# Lecture Notes: A Two-Helix Interface on a DUF1330 Protein

The target is a DUF1330 domain-containing protein from Alphaproteobacteria, and the binder is an 81-residue minibinder.

Target sequence: MAAYVIIMREESIQDQEALAEYMRRAMESPFNPKMKILAFYGASETTEGKAPDGVVIMEFPTMEDAKEWYDSPHYREARKFRHKAAPNRDIFVEGFVMPTA

Starting binder sequence: PSEADKQEALRELEEGERRLNEAMENNEPADAILRIARVVQDKIYQYYALFEDDPEVQRAVYRAARVLGMAFMRALALLDQ

Predicted starting complex, target first:
């Protein structure tokens, strides 16, 4: 089943140096052929509830693939800086069984 | 896949890489960069899978993927300014 990773930045950036470090590390990330970015801090509109500061949506072929990426040595270190830069909620969501592309 | 398919894949990957670099060098806004990035991402996935045993195409995929990652982070920097 496809898996979705939703990263919700809850508040504006509180630590610019941490954000810069995250970006440096993210630019050095190895290619992951299983990660597809579907939304990347795009304009959003919150109709009910608390508005997040920004949202990223990624798709992976499986939940295992998503977790393998999230806990990979490189991303495990990088994400510490993303969380230091601002409060974030990182959510894994199992999707429907999809036909092959 | 045919040799013609391979040559088109190489051309499209190189073009995508060039378009992303150009957008970043010209300081285009984040939404413009991300629109190009979406197209390049789709091509990277397609050609990675279709030409999995072709080292020349795989090298082009990895080259374009590096620029794609840079483009996503450039867009993030612009959105957080």
């Amino acid at each position: 089943m496809a898996a979705y990773v939703i990263i919700m930045r809850e508040e504006s950036i509180q630590d610019q140096e941490a954000l810069a470090e995250y970006m440096r590390r993210a630019m050095e990330s190895p290619f992951n052929p299983k990660m597809k970015i579907l939304a990347f801090y795009g304009a959003s509109e919150t109709t009910e509830g608390k508005a997040p500061d920004g949202v990223v949506i990624m798709e992976f072929p499986t939940m295992e693939d998503a977790k393998e990426w999230y806990d990979s040595p490189h991303y495990r270190e990088a994400r510490k800086f993303r969380h230091k830069a601002a409060p974030n909620r990182d959510i894994f969501v199992e999707g429907f069984v999809m036909p092959t592309a | 896949p045919s040799e013609a398919d391979k040559q088109e894949a190489l051309r499209e990957l190189e073009e995508g890489e060039r378009r992303l670099n150009e957008a970043m060098e010209n300081n285009e806004p984040a939404d413009a960069i991300l629109r190009i990035a979406r197209v390049v991402q789709d091509k990277i996935y397609q050609y990675y899978a279709l030409f999995e045993d072709d080292p020349e195409v795989q090298r082009a995929v990895y080259r374009a993927a590096r620029v794609l990652g840079m483009a996503f982070m450039r867009a993030l920097a612009l959105l957080d300014q």

Every structure and every change in binding described here is computed; none has been measured in the laboratory.

## Around F40 and I37

The first round tests L76→Q on the binder's helix 3, and the mutation is likely a setback, by prediction. In the starting design, L76 lies against target residues Y22, M23, F40 and Y41. Q76 keeps all of these except Y22, while Y45 on helix 2 loses its contacts with P33 and M35 of the target. A plausible reason is polarity: glutamine puts an amide where leucine offered a purely greasy surface. The starting design remains the one to beat.

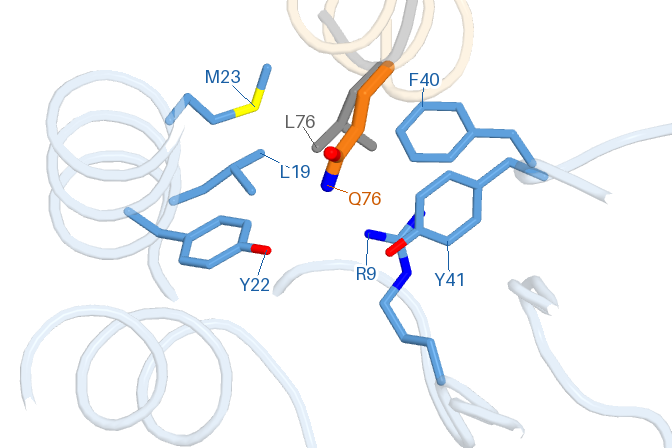
Close-up of L76→Q with target residues R9, L19, Y22, M23, F40 and Y41; the old side chain is gray, the new one orange and the target blue. Each close-up shows one of several predicted models, with close polar atoms joined by dashes; the discussion ignores those that don't recur across predictions.

The second round moves to helix 2 with L34→F. Following this mutation, the binder is expected to bind the target less tightly than the best design so far. L34 touches the target's F40, and so does F34. The model even shows a new contact, between the binder's M70 and the target's M27. The contacts therefore don't explain the loss, and L34 stays.

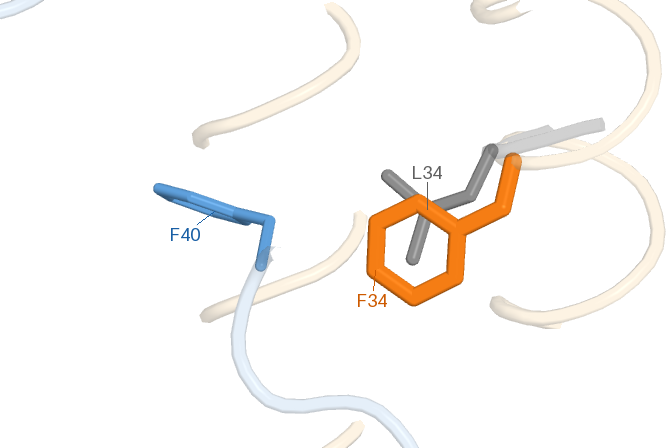
Close-up of L34→F beside the target's F40.

Next comes F72→A, on helix 3. In this variant, the interaction with the target is predicted to be greatly weakened. F72 spans two target residues, I37 and F40, and A72 reaches only F40. The likely cause is lost size, since a methyl group cannot fill the space of an aromatic ring. F72 is kept.

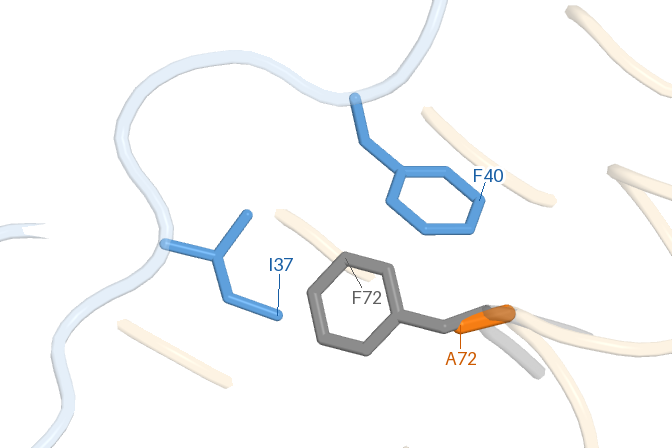
Close-up of F72→A with target residues I37 and F40.

The same position is then given a larger aliphatic side chain, F72→I. This too is likely a setback, and the predicted loss is large. The model doesn't place I72 reliably, so its contacts cannot be read. What can be inferred is that greasy character alone does not replace the broad, flat ring of phenylalanine. The best design so far is still the starting one.

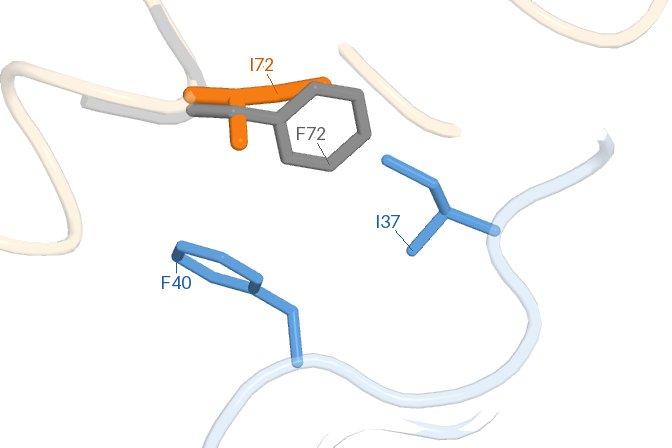
Close-up of F72→I with target residues I37 and F40.

A third substitution here is F72→T. Following it, the binder is expected to bind the target far less tightly. Like alanine, T72 touches F40 but not I37. Threonine is smaller than phenylalanine and carries a polar hydroxyl, and either property could hurt beside two hydrophobic target residues. F72 remains.

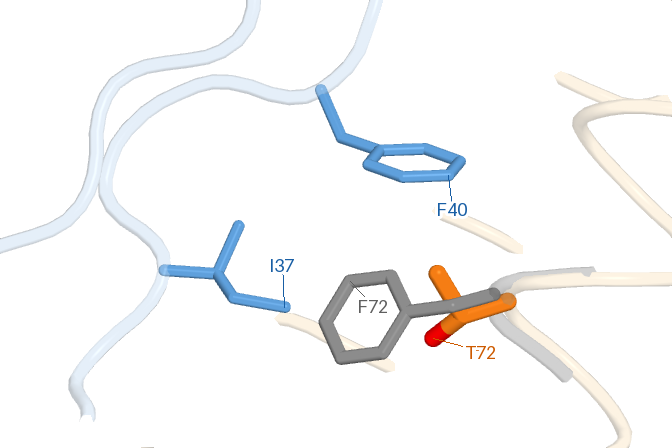
Close-up of F72→T with target residues I37 and F40.

The following round returns to helix 2 with Q41→Y. In this variant, the interaction with the target is predicted to be much weaker. Q41 does two jobs: it lies against K36 and I37, and its side chain hydrogen-bonds to the backbone of I37. Y41 keeps the hydrogen bond but loses the packing. Nearby, L34 loses F40, D42 loses its salt bridge with K36, and Y45 loses M35. The bulkier tyrosine probably disturbs its neighbors. Q41 stays in the best design so far.

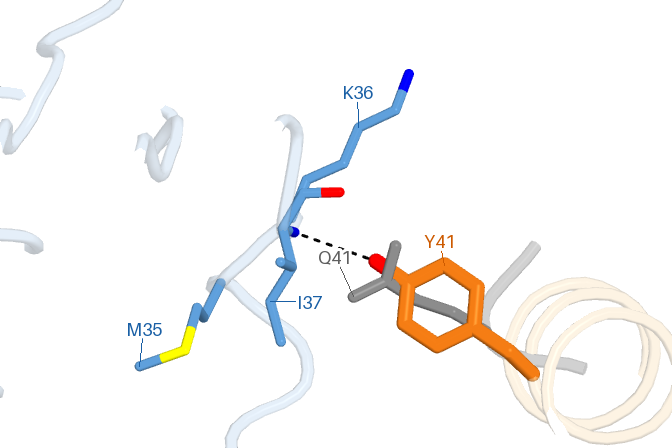
Close-up of Q41→Y with target residues M35, K36 and I37.

## The R9 End of Helix 3

D80→N, near the end of helix 3, is likely an improvement, according to the prediction. D80 forms a salt bridge with the target's R9 and touches L19, but it also sits near the target's D53, which is negatively charged as well. N80 still reaches R9, now through a hydrogen bond, and touches both I13 and L19. The gain may come from removing the repulsion with D53. It arrives even though D42 loses its salt bridge with K36 in this model. The mutation is carried forward.

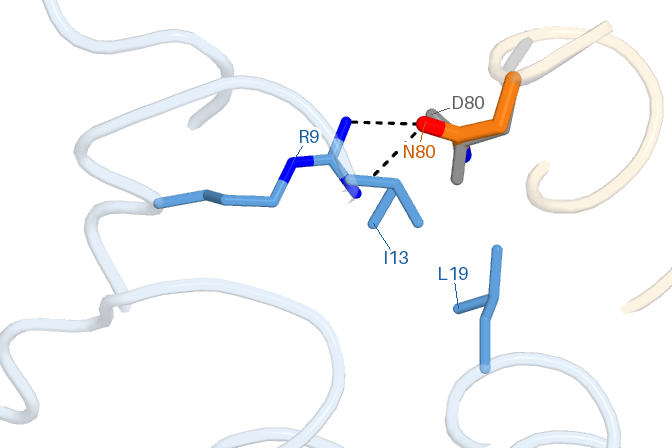
Close-up of D80→N with target residues R9, I13 and L19.

The next round pairs two helix 3 mutations, Y62→L + L76→E. Following them, the binder is expected to bind the target far less tightly than the best design so far. L62 still touches F31, as Y62 does. E76 gains a salt bridge with R9 and a hydrogen bond to Y41, but loses L19 and Y22. One reading is that a charge buried among hydrophobic residues costs more than its new partners repay. The two changes are not separated, though, so neither can be blamed alone. Both are dropped.

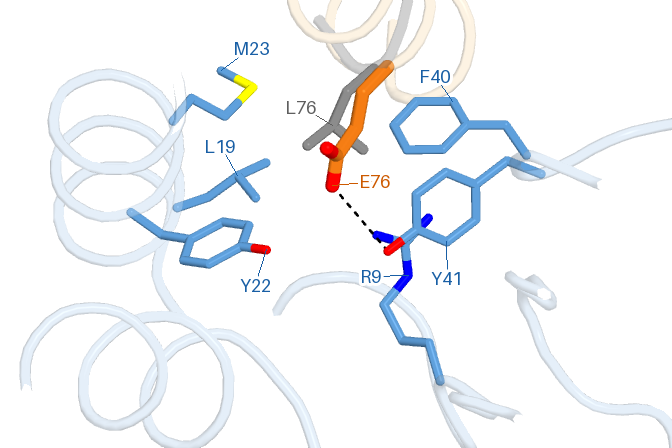
Close-up of L76→E with target residues R9, L19, Y22, M23, F40 and Y41.

## Facing F31 and the M35 Strand

A65→N sits mid-helix 3, facing the target's F31. In this variant, the interaction with the target is predicted to be weakened. On paper N65 gains a good deal: a side-chain hydrogen bond to the backbone of F31, and contact with P33. But on helix 2, I44 loses F31, while Y45 loses P33 and its hydrogen bond to the backbone of M35. The larger side chain probably crowds a tight spot. A65 is retained.

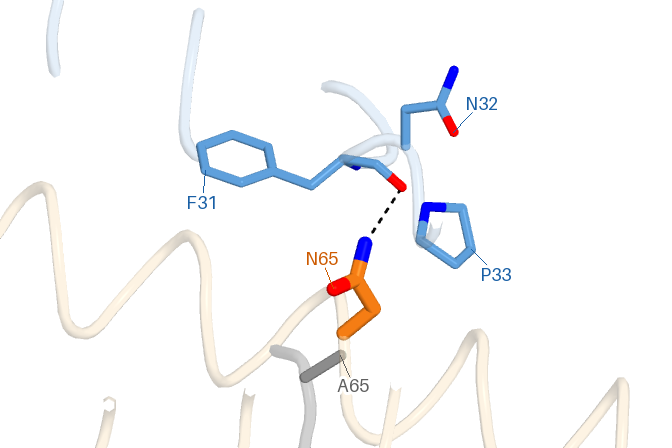
Close-up of A65→N with target residues F31, N32 and P33.

Helix 2 is the site of the next round, Y45→R, which is likely an improvement by prediction. Y45 lies against F31, P33, M35 and K36 and hydrogen-bonds to the backbone of M35. R45 gives up most of that packing, keeping K36, but its side chain hydrogen-bonds to the backbone of both P33 and M35. Arginine is long and can form several hydrogen bonds at once, which may suit this exposed stretch of backbone. R45 joins N80 in the best design so far.

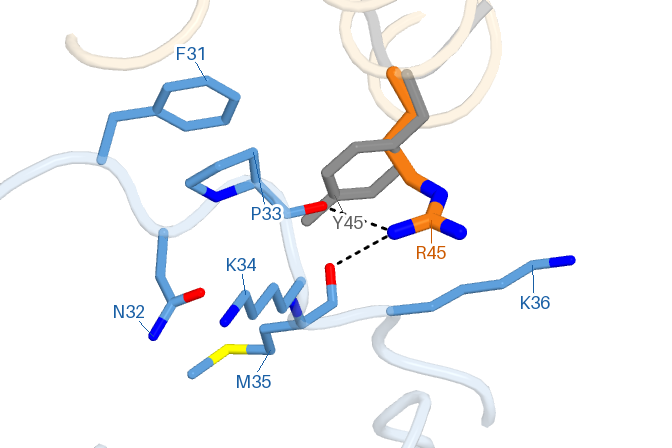
Close-up of Y45→R with target residues F31, N32, P33, K34, M35 and K36.

## The M27 and F40 Side

Two helix 3 positions change together in M70→K + A75→V. Following this pair, the binder is expected to bind the target more tightly. M70 has only a marginal contact with M27, and K70 rests on it more fully. A75 has no lasting contact, while V75 reaches F40. Elsewhere, D42 regains its salt bridge with K36, and R45 shifts its hydrogen bonding to the backbone of K34. Added side-chain contact may explain the gain, but the pair was not split, so the credit is shared. Both mutations are carried forward.

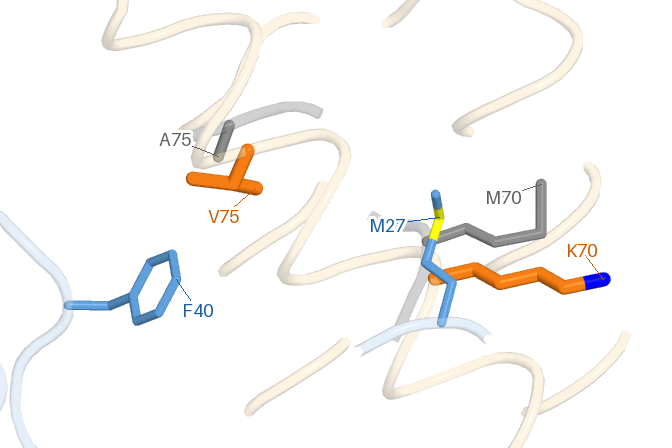
Close-up of M70→K and A75→V with target residues M27 and F40.

The next pair is Q41→V on helix 2 + V75→I on helix 3. In this variant, the interaction with the target is predicted to be greatly weakened. The model is unsure where either new side chain goes, so there are no new contacts to compare. Valine cannot make the side-chain hydrogen bond that Q41 makes to the backbone of I37, which is a likely part of the loss. The share due to I75 is unknown. Q41 and V75 stay.

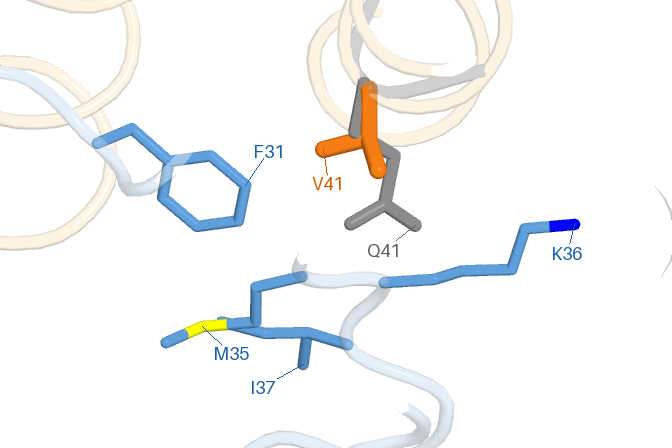
Close-up of Q41→V, laid onto the earlier design's pose, with target residues F31, M35, K36 and I37.

Q41→Y now returns, in the improved background. It is again likely a setback, and a large one by prediction. Y41 once more keeps the hydrogen bond to the backbone of I37 and loses K36 and I37 as packing partners, touching F31 instead. D42 loses its salt bridge with K36, and R45 loses one with the target's E59. As before, tyrosine's bulk is the probable culprit. The best design so far is unchanged.

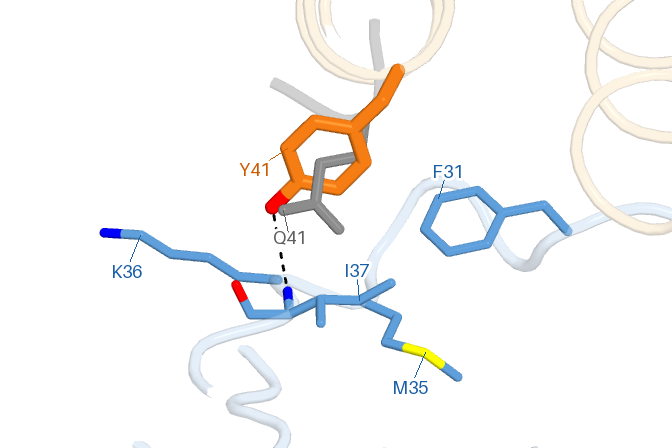
Close-up of Q41→Y in the later background with target residues F31, M35, K36 and I37.

## The P30 to K34 Loop

L68→D is on helix 3, facing the loop. Following this mutation, the binder is expected to bind the target far less tightly. L68 lies against F31, and D68 has no lasting contact with the target at all. Aspartate is short and charged, a poor partner for a phenylalanine ring. L68 is kept.

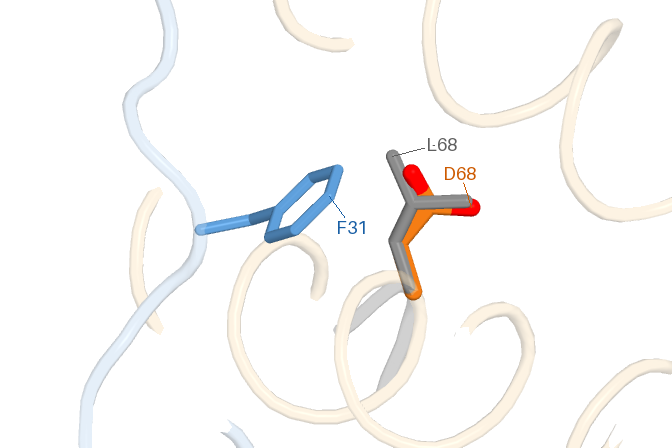
Close-up of L68→D beside the target's F31.

Two more helix 3 positions change together in Y62→V + R66→M. In this variant, the interaction with the target is predicted to be much weaker. In the best design so far, Y62 covers P30 and P33, and R66 also lies on P30. Neither replacement is placed with confidence. Valine is much smaller than tyrosine, so lost coverage of the prolines is a reasonable guess, but the two effects cannot be told apart. Y62 and R66 remain.

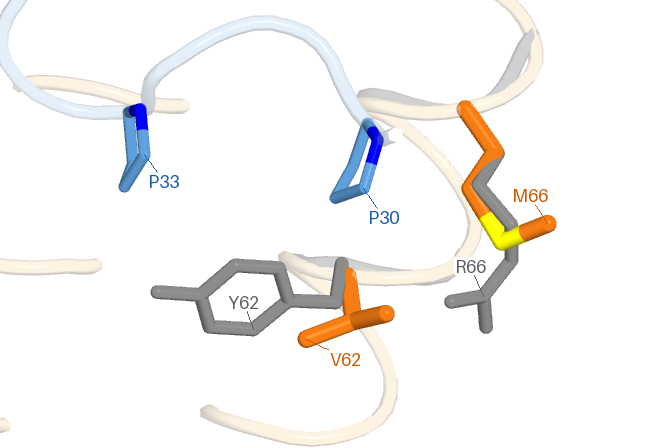
Close-up of Y62→V and R66→M, laid onto the earlier design's pose, with target residues P30 and P33.

A65→L puts a larger greasy side chain at a familiar position, and is likely a large setback by prediction. A65 touches P30 and F31, and its own backbone hydrogen-bonds with that of F31. L65 touches more of the loop, adding N32 and P33, yet that backbone hydrogen bond disappears and L68 loses F31. Size again looks like the problem: the extra contact seems to come at the expense of a close fit. A65 stays.

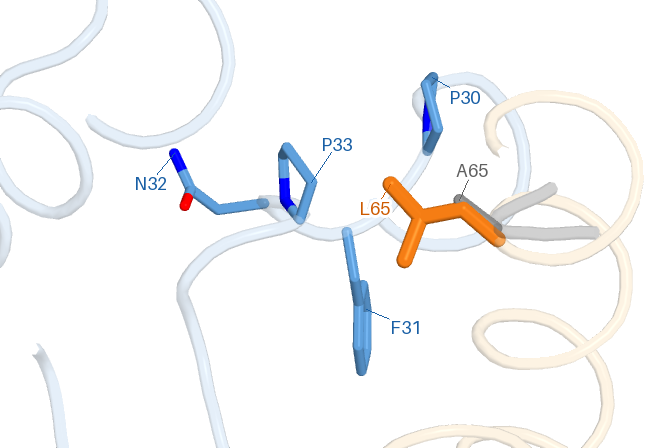
Close-up of A65→L with target residues P30, F31, N32 and P33.

The next round combines A65→Q + N80→Q, both on helix 3. Following them, the binder is expected to bind the target far less tightly than the best design so far. Q65 loses P30 and the backbone hydrogen bond with F31. Q80 exchanges N80's hydrogen bond to Q16 for one to R9, and gains I13. R45 also loses its hydrogen bonds to the backbone of K34 and T100. Crowding at position 65 may contribute, but the pair leaves each mutation's share open. Neither is kept.

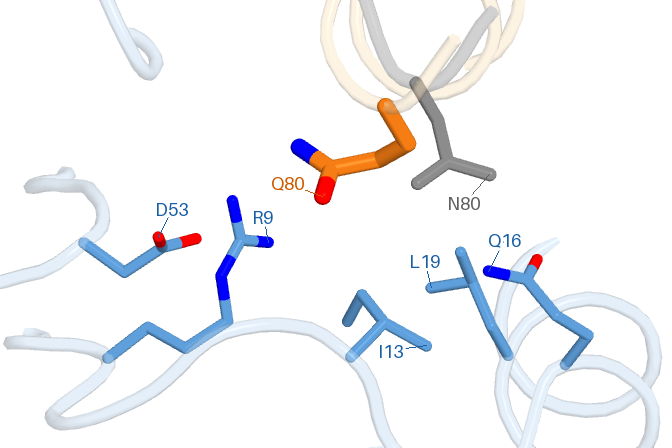
Close-up of N80→Q with target residues R9, I13, Q16, L19 and D53.

Y48→F removes a single hydroxyl on helix 2. In this variant, the interaction with the target is predicted to be preserved, about level with the best design so far. F48 rests on P33 and K34 just as Y48 does. R45 loses its hydrogen bond to the backbone of T100, with no clear cost. The ring appears to do the work here, and the hydroxyl seems dispensable. With no gain to carry forward, Y48 stays.

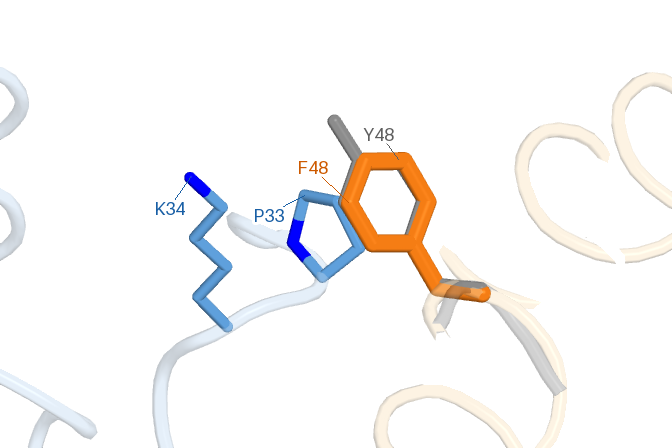
Close-up of Y48→F with target residues P33 and K34.

The best design overall carries D80→N, Y45→R, M70→K and A75→V, and is predicted to bind far more tightly than the starting one.

Final binder sequence: PSEADKQEALRELEEGERRLNEAMENNEPADAILRIARVVQDKIRQYYALFEDDPEVQRAVYRAARVLGKAFMRVLALLNQ

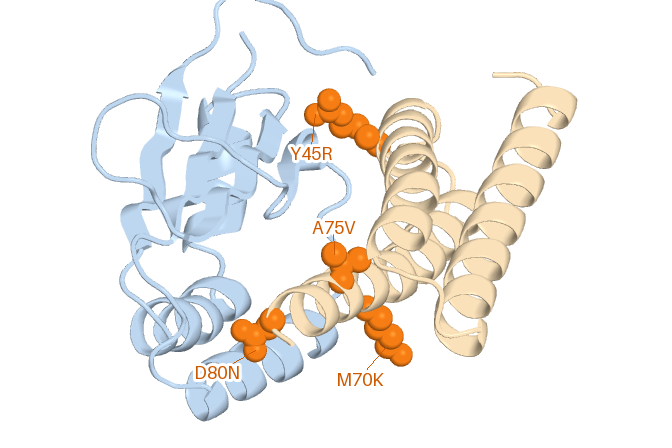
The whole final complex, with the target in pale blue, the binder in pale orange and the side chains that differ from the start as orange spheres.

## What This Target Wants from a Binder

The predictions favor a greasy core on helix 3. Position 72 needs phenylalanine, since alanine, isoleucine and threonine all fare far worse against I37 and F40. Position 76 favors leucine: glutamine is worse, and glutamate fails in a pair. Position 68 wants a hydrophobic side chain against F31, not an acid. Position 65 should stay small, because asparagine and leucine both lose ground, as does glutamine in a pair.

On helix 2, position 41 favors glutamine, which combines packing with a hydrogen bond to the backbone of I37. Tyrosine fails there twice, and valine fails in a pair. Position 45 favors arginine, which can reach the loop's backbone. Position 48 accepts either tyrosine or phenylalanine, while position 34 prefers leucine to phenylalanine for reasons the contacts leave unclear.

At position 80, neutral asparagine is favored over aspartate, which sits too near the target's D53. Lysine at 70 and valine at 75 help as a pair, and Y62 and R66 are best left alone, though their separate roles are untested. The habits to avoid are polar or charged groups in the greasy core, extra bulk where the helix runs close to F31, and judging a mutation by how many contacts it adds.